The target was the UPF0235 protein A8O14_11255 from Polynucleobacter.

Target sequence: MTPIWLKQTPTGIVLNLHCQPGAKQTKVVGLHDGCLKISLQAPAIENRANEFLLAWLSKQLKIPQKQIQFISGQNSRIKRLEIWSPISPEQIVQQLKP

Starting antibody Fv, numbered sequentially along each chain: VH: QVQLVQSGAEVRKPGASTKVSCKASGYTLTHNRAHWVRQAPGQGLEWMGIINTNDGKTTYAQKLQGRVTMTRDTSTSTVYMELSSLRSEDTAVYYCARYDLGFYSDDLLKQYWGQGTLVTVSS VL: QSVLTQPSSVSGTPGQRVTISCSGSSSNIANTNVNWYQQLPGTAPKLLIYGNNNRQSGVPDRFSGSKSGTSASLAISGLQSEDEADYYCAAKIEDINEMVFGGGTKLTVL

Here is the predicted structure of the unmutated complex.
Amino acid sequence: MTPIWLKQTPTGIVLNLHCQPGAKQTKVVGLHDGCLKISLQAPAIENRANEFLLAWLSKQLKIPQKQIQFISGQNSRIKRLEIWSPISPEQIVQQLKP
Amino acid sequence: QVQLVQSGAEVRKPGASTKVSCKASGYTLTHNRAHWVRQAPGQGLEWMGIINTNDGKTTYAQKLQGRVTMTRDTSTSTVYMELSSLRSEDTAVYYCARYDLGFYSDDLLKQYWGQGTLVTVSS
Amino acid sequence: QSVLTQPSSVSGTPGQRVTISCSGSSSNIANTNVNWYQQLPGTAPKLLIYGNNNRQSGVPDRFSGSKSGTSASLAISGLQSEDEADYYCAAKIEDINEMVFGGGTKLTVL
């Protein structure tokens, strides 16, 4: 059972995220238009929000940050990321419990 | 249906450069990555590198680092692979490949390969 | 001398089940996902299996992939004459974002 925001691909597992920077706390908020919605306690400045998101995901998933790469959405709230680690979809869902 | 159309066959001398193009026909692809793979005559596949067509970031096979450059033109949906300081062992068919995974997890993954471009390096 | 080792050839008769092995290491297969590609003579490669065991759309269900430790395997059940092709495994090298292909296996249908 693969959630709508997660897809296996030939180059990795792709996550479709909707990110809201400038929040009081960082957490998974729920689903939004097929994306996993994440609030970020980070400034709404694209470089800083992106760096914070990658670091946070690295910690949550317990994988090296360099194994999490942007596909698109560096300048957007809707972000597509690719995970190159052998982490399973089930593990990702568990670690990012909505 | 999307097709990848590559530039035509080339003959180059050792020490020259070659630049192969790969144009996606049709509509916008949702996976912003393109791969380059080559195959020397009678040999196996060799991964050369990947380009993110959205931001232009690249990763090259370490063996080719310093000789390969991949670029893109987003307005024409075209990616380029340039290989410099050509040697006879660079004679190969060069393929581009892209994936269209759609936006949602239940969208079908589609693969697209170019027809291949033969680059012959001879003196 | 590929980092991923495949047998150079495998053969079978129609209706048989064959397997093609792909041996690597902890720096690739064990800690990354494996893809399998088919290449018919004179054509571009075609993705068969990705993420170790996910079959690409349009690939018959007689093709399957698996991974255990530092090895991966492509199985073809109900072998057919059109399965005669070259088969490549591919995986990433964990410490760098570089993909690598196995040396390839020529499958002959007798």
């Amino acid at each position: 059972m693969t959630p709508i925001w997660l897809k296996q691909t030939p180059t990795g597992i792709v996550l479709n995220l909707h990110c809201q920077p400038g929040a009081k706390q960082t957490k998974v908020v729920g689903l939004h238009d097929g994306c996993l919605k994440i609030s970020l306690q980070a400034p709404a400045i694209e470089n800083r929000a992106n760096e914070f998101l990658l670091a946070w995901l690295s910690k949550q998933l317990k994988i090296p940050q360099k194994q999490i790469q942007f596909i698109s959405g560096q300048n957007s709230r809707i972000k597509r990321l690719e995970i190159w680690s052998p982490i399973s979809p089930e593990q990702i869902v568990q670690q990012l419990k909505p | 249906q999307v097709q990848l159309v590559q530039s035509g066959a080339e003959v180059r001398k050792p020490g020259a450069s070659t630049k192969v193009s790969c144009k996606a026909s049709g509509y916008t692809l949702t996976h912003n990555r393109a791969h380059w793979v080559r195959q020397a005559p009678g040999q196996g596949l060799e991964w050369m590198g990947i380009i993110n067509t959205n931001d232009g970031k690249t990763t090259y096979a370490q063996k080719l680092q310093g000789r390969v450059t991949m670029t893109r033109d987003t307005s024409t949906s075209t990616v380029y692979m340039e290989l410099s300081s050509l040697r006879s062992e660079d004679t190969a068919v060069y393929y581009c490949a892209r994936y269209d995974l759609g936006f949602y997890s239940d969208d079908l993954l589609k693969q697209y390969w170019g027809q291949g471009t033969l680059v012959t390096v001879s003196s | 001398q590929s980092v991923l080792t495949q047998p150079s050839s495998v053969s079978g008769t129609p209706g048989q089940r064959v397997t093609i092995s792909c041996s690597g290491s902890s720096s690739n297969i064990a800690n990354t996902n494996v893809n399998w590609y088919q290449q018919l003579p004179g054509t571009a490669p075609k993705l068969l299996i990705y993420g170790n065991n996910n079959r690409q759309s349009g690939v018959p269900d007689r093709f399957s992939g698996s991974k255990s430790g530092t090895s991966a395997s492509l199985a073809i059940s109900g072998l057919q004459s059109e399965d005669e092709a070259d088969y490549y495994c591919a995986a990433k090298i964990e410490d760098i974002n570089e993909m690598v292909f196995g040396g390839g296996t020529k499958l002959t249908v007798l």

All structures and outcomes described here were predicted computationally, and none was measured in an experiment.

The first mutant combined heavy-chain S105P in CDR-H3 with light-chain N33I in CDR-L1. The serine had hydrogen-bonded to target P3, I4 and K7, while the asparagine only grazed target Q8 and S85. The mutant came out ahead in the prediction and became the running best. The proline gave up those bonds but stayed against target I4, and the isoleucine settled on target P10 and T11. A stiffer CDR-H3 or the added nonpolar contact could have been responsible.

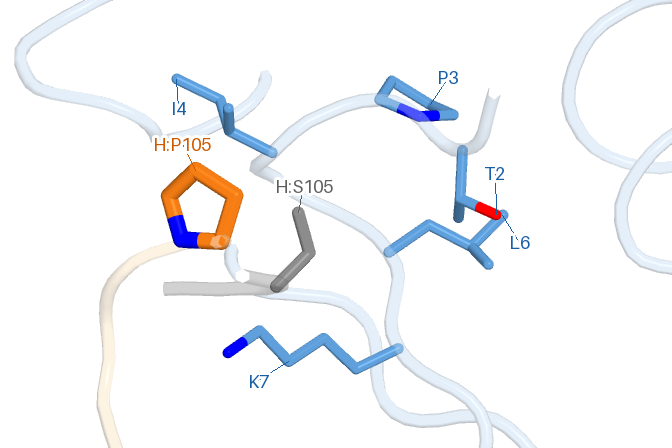
Heavy-chain S105P near target P3, I4 and K7, with the old side chain gray, the new one orange and target residues blue. These views use one predicted model apiece and draw its polar contacts as dashes; some don't hold up in repeat predictions, and the text doesn't count them.

Heavy-chain L101Y was then joined by light-chain N31L and N35M. The leucine had rested on target K7, T9, V14 and R80; light-chain N31 touched target P86, and N35 hydrogen-bonded to the backbone of target P10. This mutant ranked lower than the running best. The tyrosine lost target R80, the new leucine found no stable partner, and the methionine touched target P10 without bonding to it. Any of these losses may have mattered.

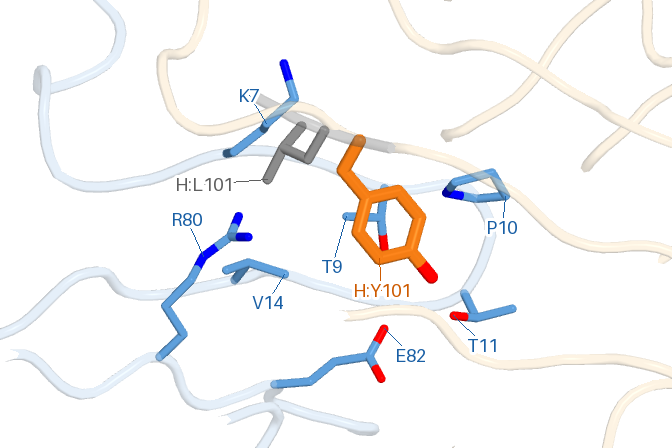
Heavy-chain L101Y among target K7, T9, V14 and R80.

In CDR-L3, light-chain K92F, E94P and N97R were made together. The lysine had bonded to the backbone of target T11 and, like the asparagine, lay against target W84; the glutamate had no lasting contact. The result was superior by the score, and all three were carried forward. Every new side chain met target W84, with the phenylalanine also covering T11, the proline reaching S85 and the arginine bonding to the K66 backbone. Enclosing the large indole ring plausibly helped, although no replacement could be credited alone.

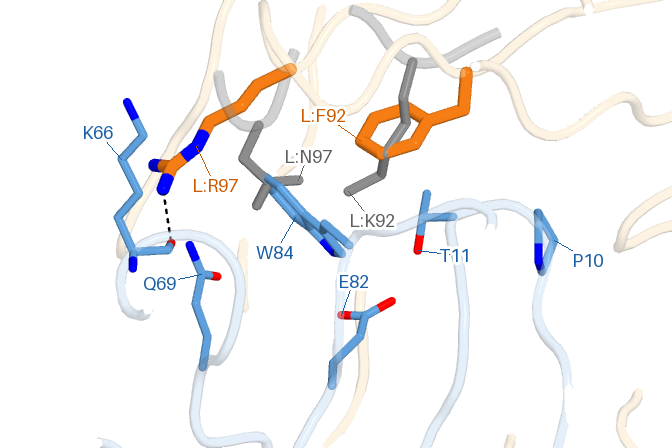
Light-chain K92F and N97R around target T11, K66 and W84.

Light-chain I33Q and F92H replaced an isoleucine now lying on target T11, S85 and P86 and a phenylalanine lying on target T11 and W84. The pair came out far behind in the prediction. The glutamine bonded to target Q8 and the histidine to the target T11 backbone, but light-chain P94 left target W84 and S85. Hydrogen bonds, which must compete with water, were apparently a poor exchange for nonpolar packing here.

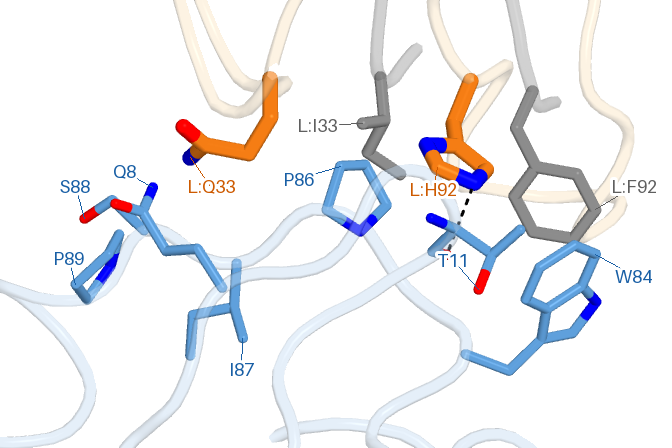
Light-chain I33Q and F92H near target Q8, T11, W84 and P86.

The next mutant carried light-chain N31R and R97I. The asparagine had only brushed target P86, whereas the arginine lay on target W84 and bonded to the K66 backbone. It ranked higher and became the running best. The new arginine remained peripheral, and the isoleucine kept only target W84, perhaps suiting that ring without bringing positive charge near K66. Elsewhere, heavy-chain H31 bonded to target E82 as heavy-chain R33 lost its salt bridge to it, and heavy-chain N32 engaged target F70 and I71, so the gain need not have been local.

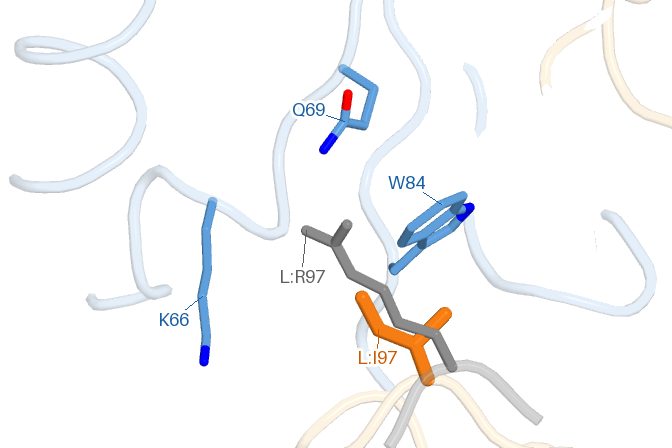
Light-chain R97I beside target K66, Q69 and W84.

Heavy-chain G102W and Y104G were combined with light-chain I33H. Both heavy-chain residues had bonded through their backbones to target R80, and the isoleucine covered target T11, S85 and P86. The mutant was inferior by the score. Neither new heavy-chain residue held target R80, while the histidine bonded to the target P86 backbone but left T11 and S85. Moving the glycine may have altered the CDR-H3 conformation that presented its backbone to the target.

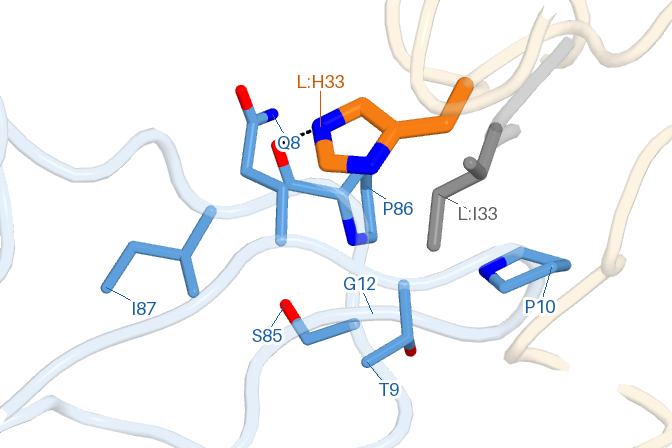
Light-chain I33H near target P10, S85 and P86.

Heavy-chain Y99T shortened a tyrosine that lay on target T9 and P10 and hydrogen-bonded to T9, T11 and E82. It came with light-chain I96L, at a position without stable target contact. The ranking was essentially unchanged, and neither was retained. Neither new residue held the target, so the tyrosine seemed to contribute less than its contacts suggested.

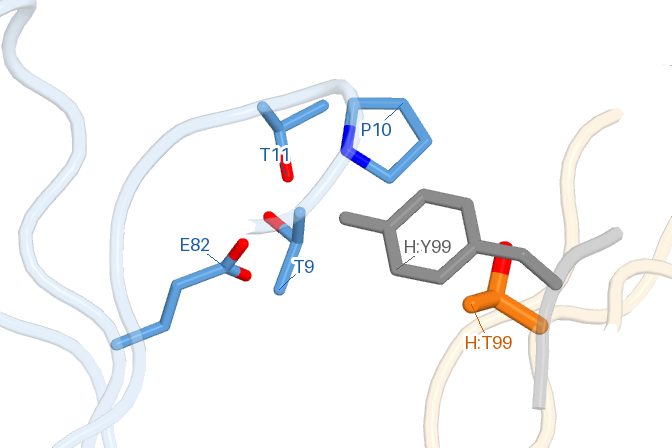
Heavy-chain Y99T near target T9, P10, T11 and E82.

Heavy-chain L101F was tested with light-chain R31D and F92Y. The leucine had nestled against target V14, I71 and R80, the arginine skimmed target P86, and the phenylalanine spanned target T11 and W84. This combination ranked far lower. The new heavy-chain ring lost target R80, as tyrosine had there, the aspartate stayed marginal, and the light-chain tyrosine lost target W84. Both aromatic replacements may have been too large for their sites.

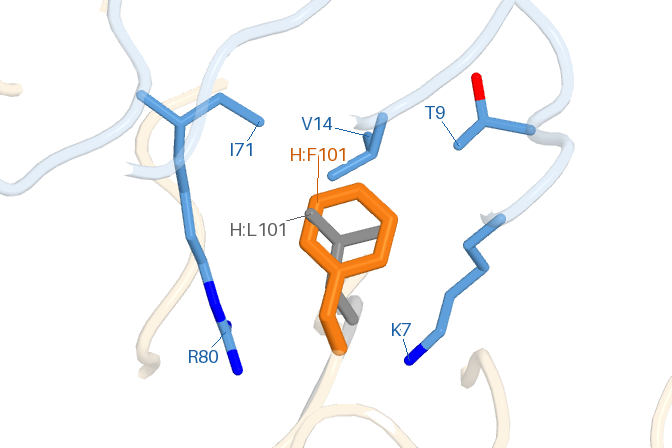
Heavy-chain L101F among target T9, V14, I71 and R80.

Light-chain Y50K altered a framework tyrosine lying along target Q8, T9 and P10, and light-chain D95G removed an aspartate at the fringe of target K66 and Q67. The prediction placed the mutant about level with the running best, which stood. The lysine still met target Q8 and T9, and the glycine hardly reached the target. The lysine's long aliphatic stem may have partly substituted for the ring.

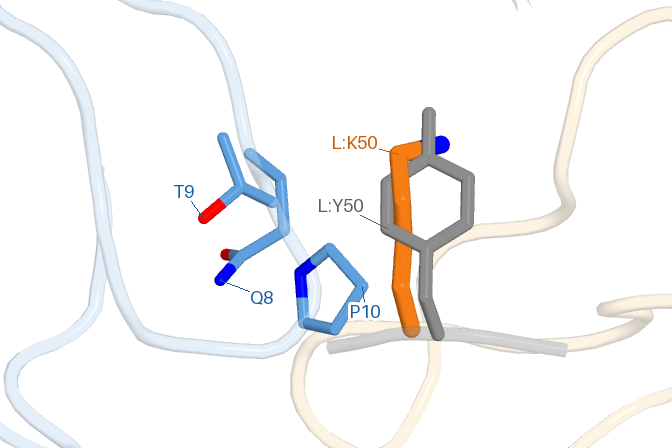
Light-chain Y50K along target Q8, T9 and P10.

Another mutant brought together heavy-chain P105T and D106H and light-chain F92Y. In the running best, the proline touched target N16 and G34 and bonded through its backbone to K7, the aspartate lay on target I4, and the phenylalanine on target T11 and W84. It came out behind in the prediction. The threonine kept only target N16, the histidine disengaged, and the tyrosine again lost target W84. Looser contact in both loops was a likely cause.

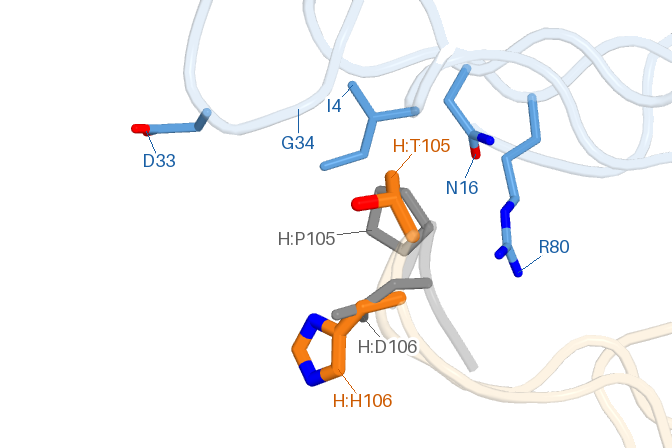
Heavy-chain P105T and D106H near target I4, N16 and G34.

Heavy-chain N54Y in CDR-H2 accompanied light-chain R31I and T32I. All three original residues were peripheral, the first near target I71 and the others near target P86. By the score, the mutant was inferior. The tyrosine spread over target I71, S72 and Q74, while the isoleucines added no contact. Bonds from heavy-chain N32 to target F70 and from heavy-chain Y104 to target R80 disappeared, possibly outweighing the added surface.

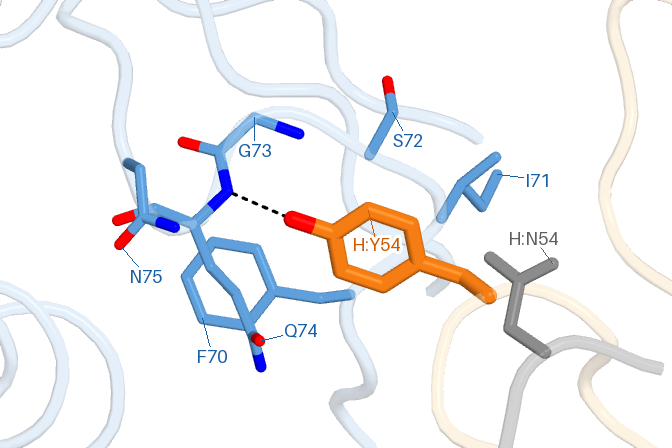
Heavy-chain N54Y beside target I71, S72 and Q74.

Heavy-chain R33Q in CDR-H1 was paired with light-chain A30V. The arginine had leaned on target W84, and the alanine scarcely reached target P86. This mutant ranked about equally and was not adopted. The glutamine bonded to target T11 and E82, and the valine stayed at the margin, suggesting that heavy-chain position 33 did not require a positive charge.

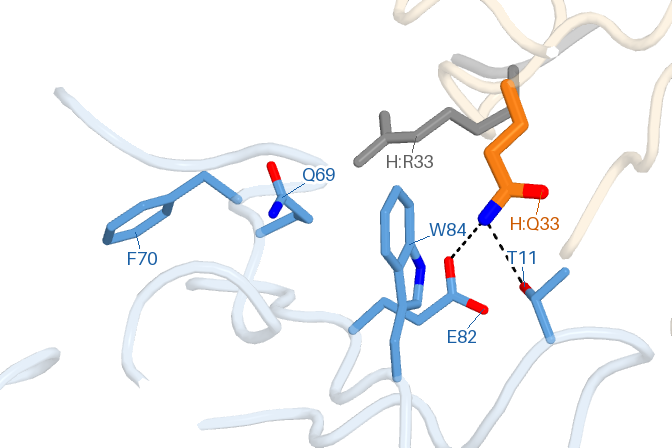
Heavy-chain R33Q near target T11, E82 and W84.

Heavy-chain T30M and light-chain P94R followed. The threonine had made only glancing contact with target I71 and R80, while the proline sat on target W84 and S85. The prediction put this pair far behind. The methionine made no stable contact, and the arginine shifted to target P86. Losing the proline's fit and its restraint on CDR-L3 was a plausible explanation, though heavy-chain H31 and N32 also lost contacts.

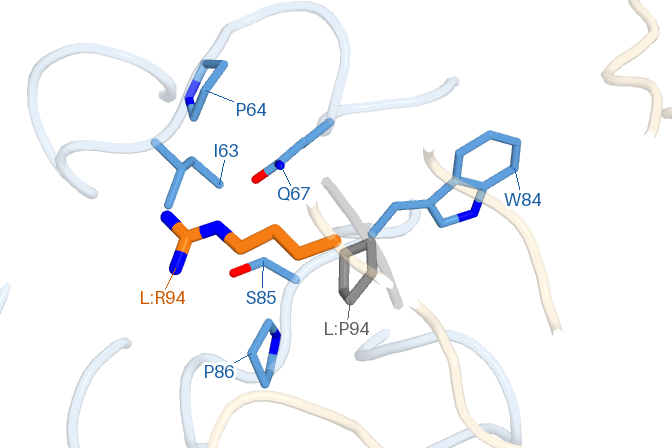
Light-chain P94R near target W84, S85 and P86.

Within CDR-H3, heavy-chain P105Y and L109R replaced the proline at target K7, N16 and G34 and a leucine resting on target T9. The mutant ranked lower. The tyrosine touched only target I4, and the arginine had no stable partner. A bulky ring and a charged side chain may have fitted poorly where compact nonpolar residues had sat.

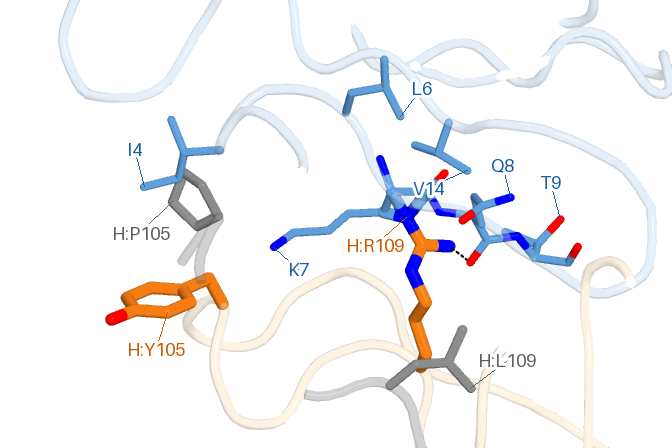
Heavy-chain P105Y and L109R near target I4, K7 and T9, with the old binder laid onto the new pose.

Heavy-chain D106N, at target I4, was combined with light-chain I33Y, at target T11, S85 and P86. The outcome was inferior by the score. The asparagine kept target I4, while the tyrosine met target Q8, I13 and P86 and bonded to the I87 backbone. Like glutamine and histidine before it, the tyrosine left target T11 and S85, hinting that the isoleucine's placement mattered more than a longer reach.

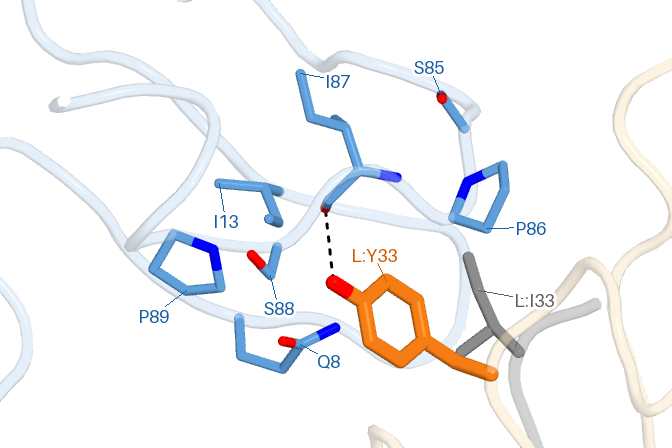
Light-chain I33Y among target Q8, I13, P86 and I87.

Heavy-chain Y99V and light-chain Y50F changed two tyrosines, the first bonded to target T9, T11 and E82 and the second lying along target Q8 to P10. The mutant came out roughly even, leaving the running best in place. The valine touched only target P10, and the phenylalanine preserved the earlier packing. Neither hydroxyl appeared essential.

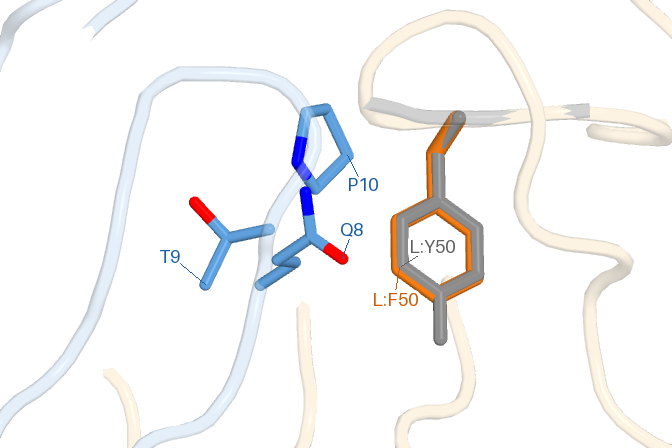
Light-chain Y50F along target Q8, T9 and P10.

Heavy-chain G102R and D107Y were introduced with light-chain N35K. The glycine and aspartate had bonded through their backbones to target R80 and K7, respectively, and the asparagine to the backbone of target P10. This mutant ranked far lower. No reliable bound arrangement was predicted, so contacts could not explain the result. Crowding, or added positive charge near target K7 and R80, remained conjecture.

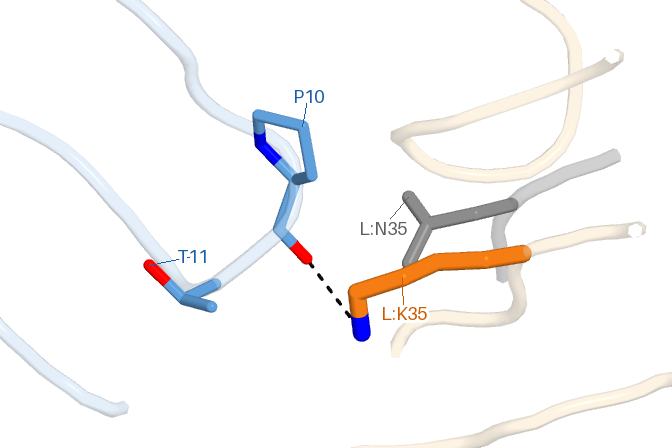
Light-chain N35K near target P10 and T11.

The best design overall was the fifth mutant, carrying heavy-chain S105P and light-chain N31R, N33I, K92F, E94P and N97I. It ranked far higher than the starting antibody, and its interface was predicted with confidence.

Final sequence: VH: QVQLVQSGAEVRKPGASTKVSCKASGYTLTHNRAHWVRQAPGQGLEWMGIINTNDGKTTYAQKLQGRVTMTRDTSTSTVYMELSSLRSEDTAVYYCARYDLGFYPDDLLKQYWGQGTLVTVSS VL: QSVLTQPSSVSGTPGQRVTISCSGSSSNIARTIVNWYQQLPGTAPKLLIYGNNNRQSGVPDRFSGSKSGTSASLAISGLQSEDEADYYCAAFIPDIIEMVFGGGTKLTVL

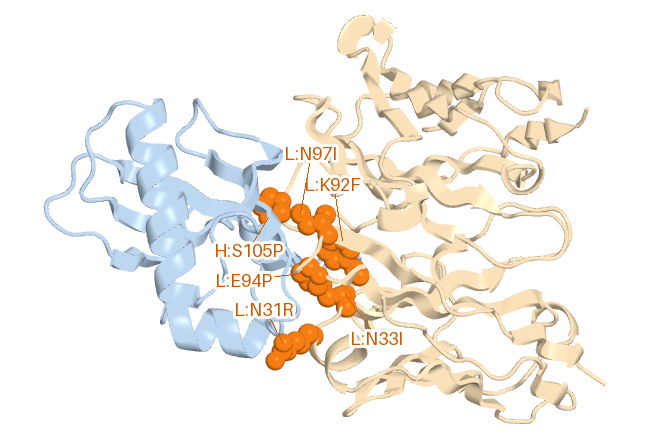
The final complex, with the target pale blue, the binder pale orange and side chains differing from the start as orange spheres.

Taken together, the predictions favored nonpolar cover for the target loops at T11 and W84 to P86, supplied by light-chain I33, F92, P94 and I97. Along the target strands, they favored a CDR-H3 whose backbone bonded to K7 and R80, with leucine at heavy-chain position 101, glycine at 102 and proline at 105. The best design also kept short polar side chains at light-chain N35, facing the target P10 backbone, and at heavy-chain H31 and N32, facing target E82 and F70. Heavy-chain positions 33 and 99 and light-chain position 50 were tolerant.

The predictions disfavored polar or larger residues at light-chain positions 33, 92 and 94, bulky ones at heavy-chain positions 101, 102 and 105, and loss of light-chain N35. Because replacements always came in groups, these preferences were inferences, but they pointed toward preserving the CDR-H3 backbone and fitting nonpolar side chains closely around target T11 and W84.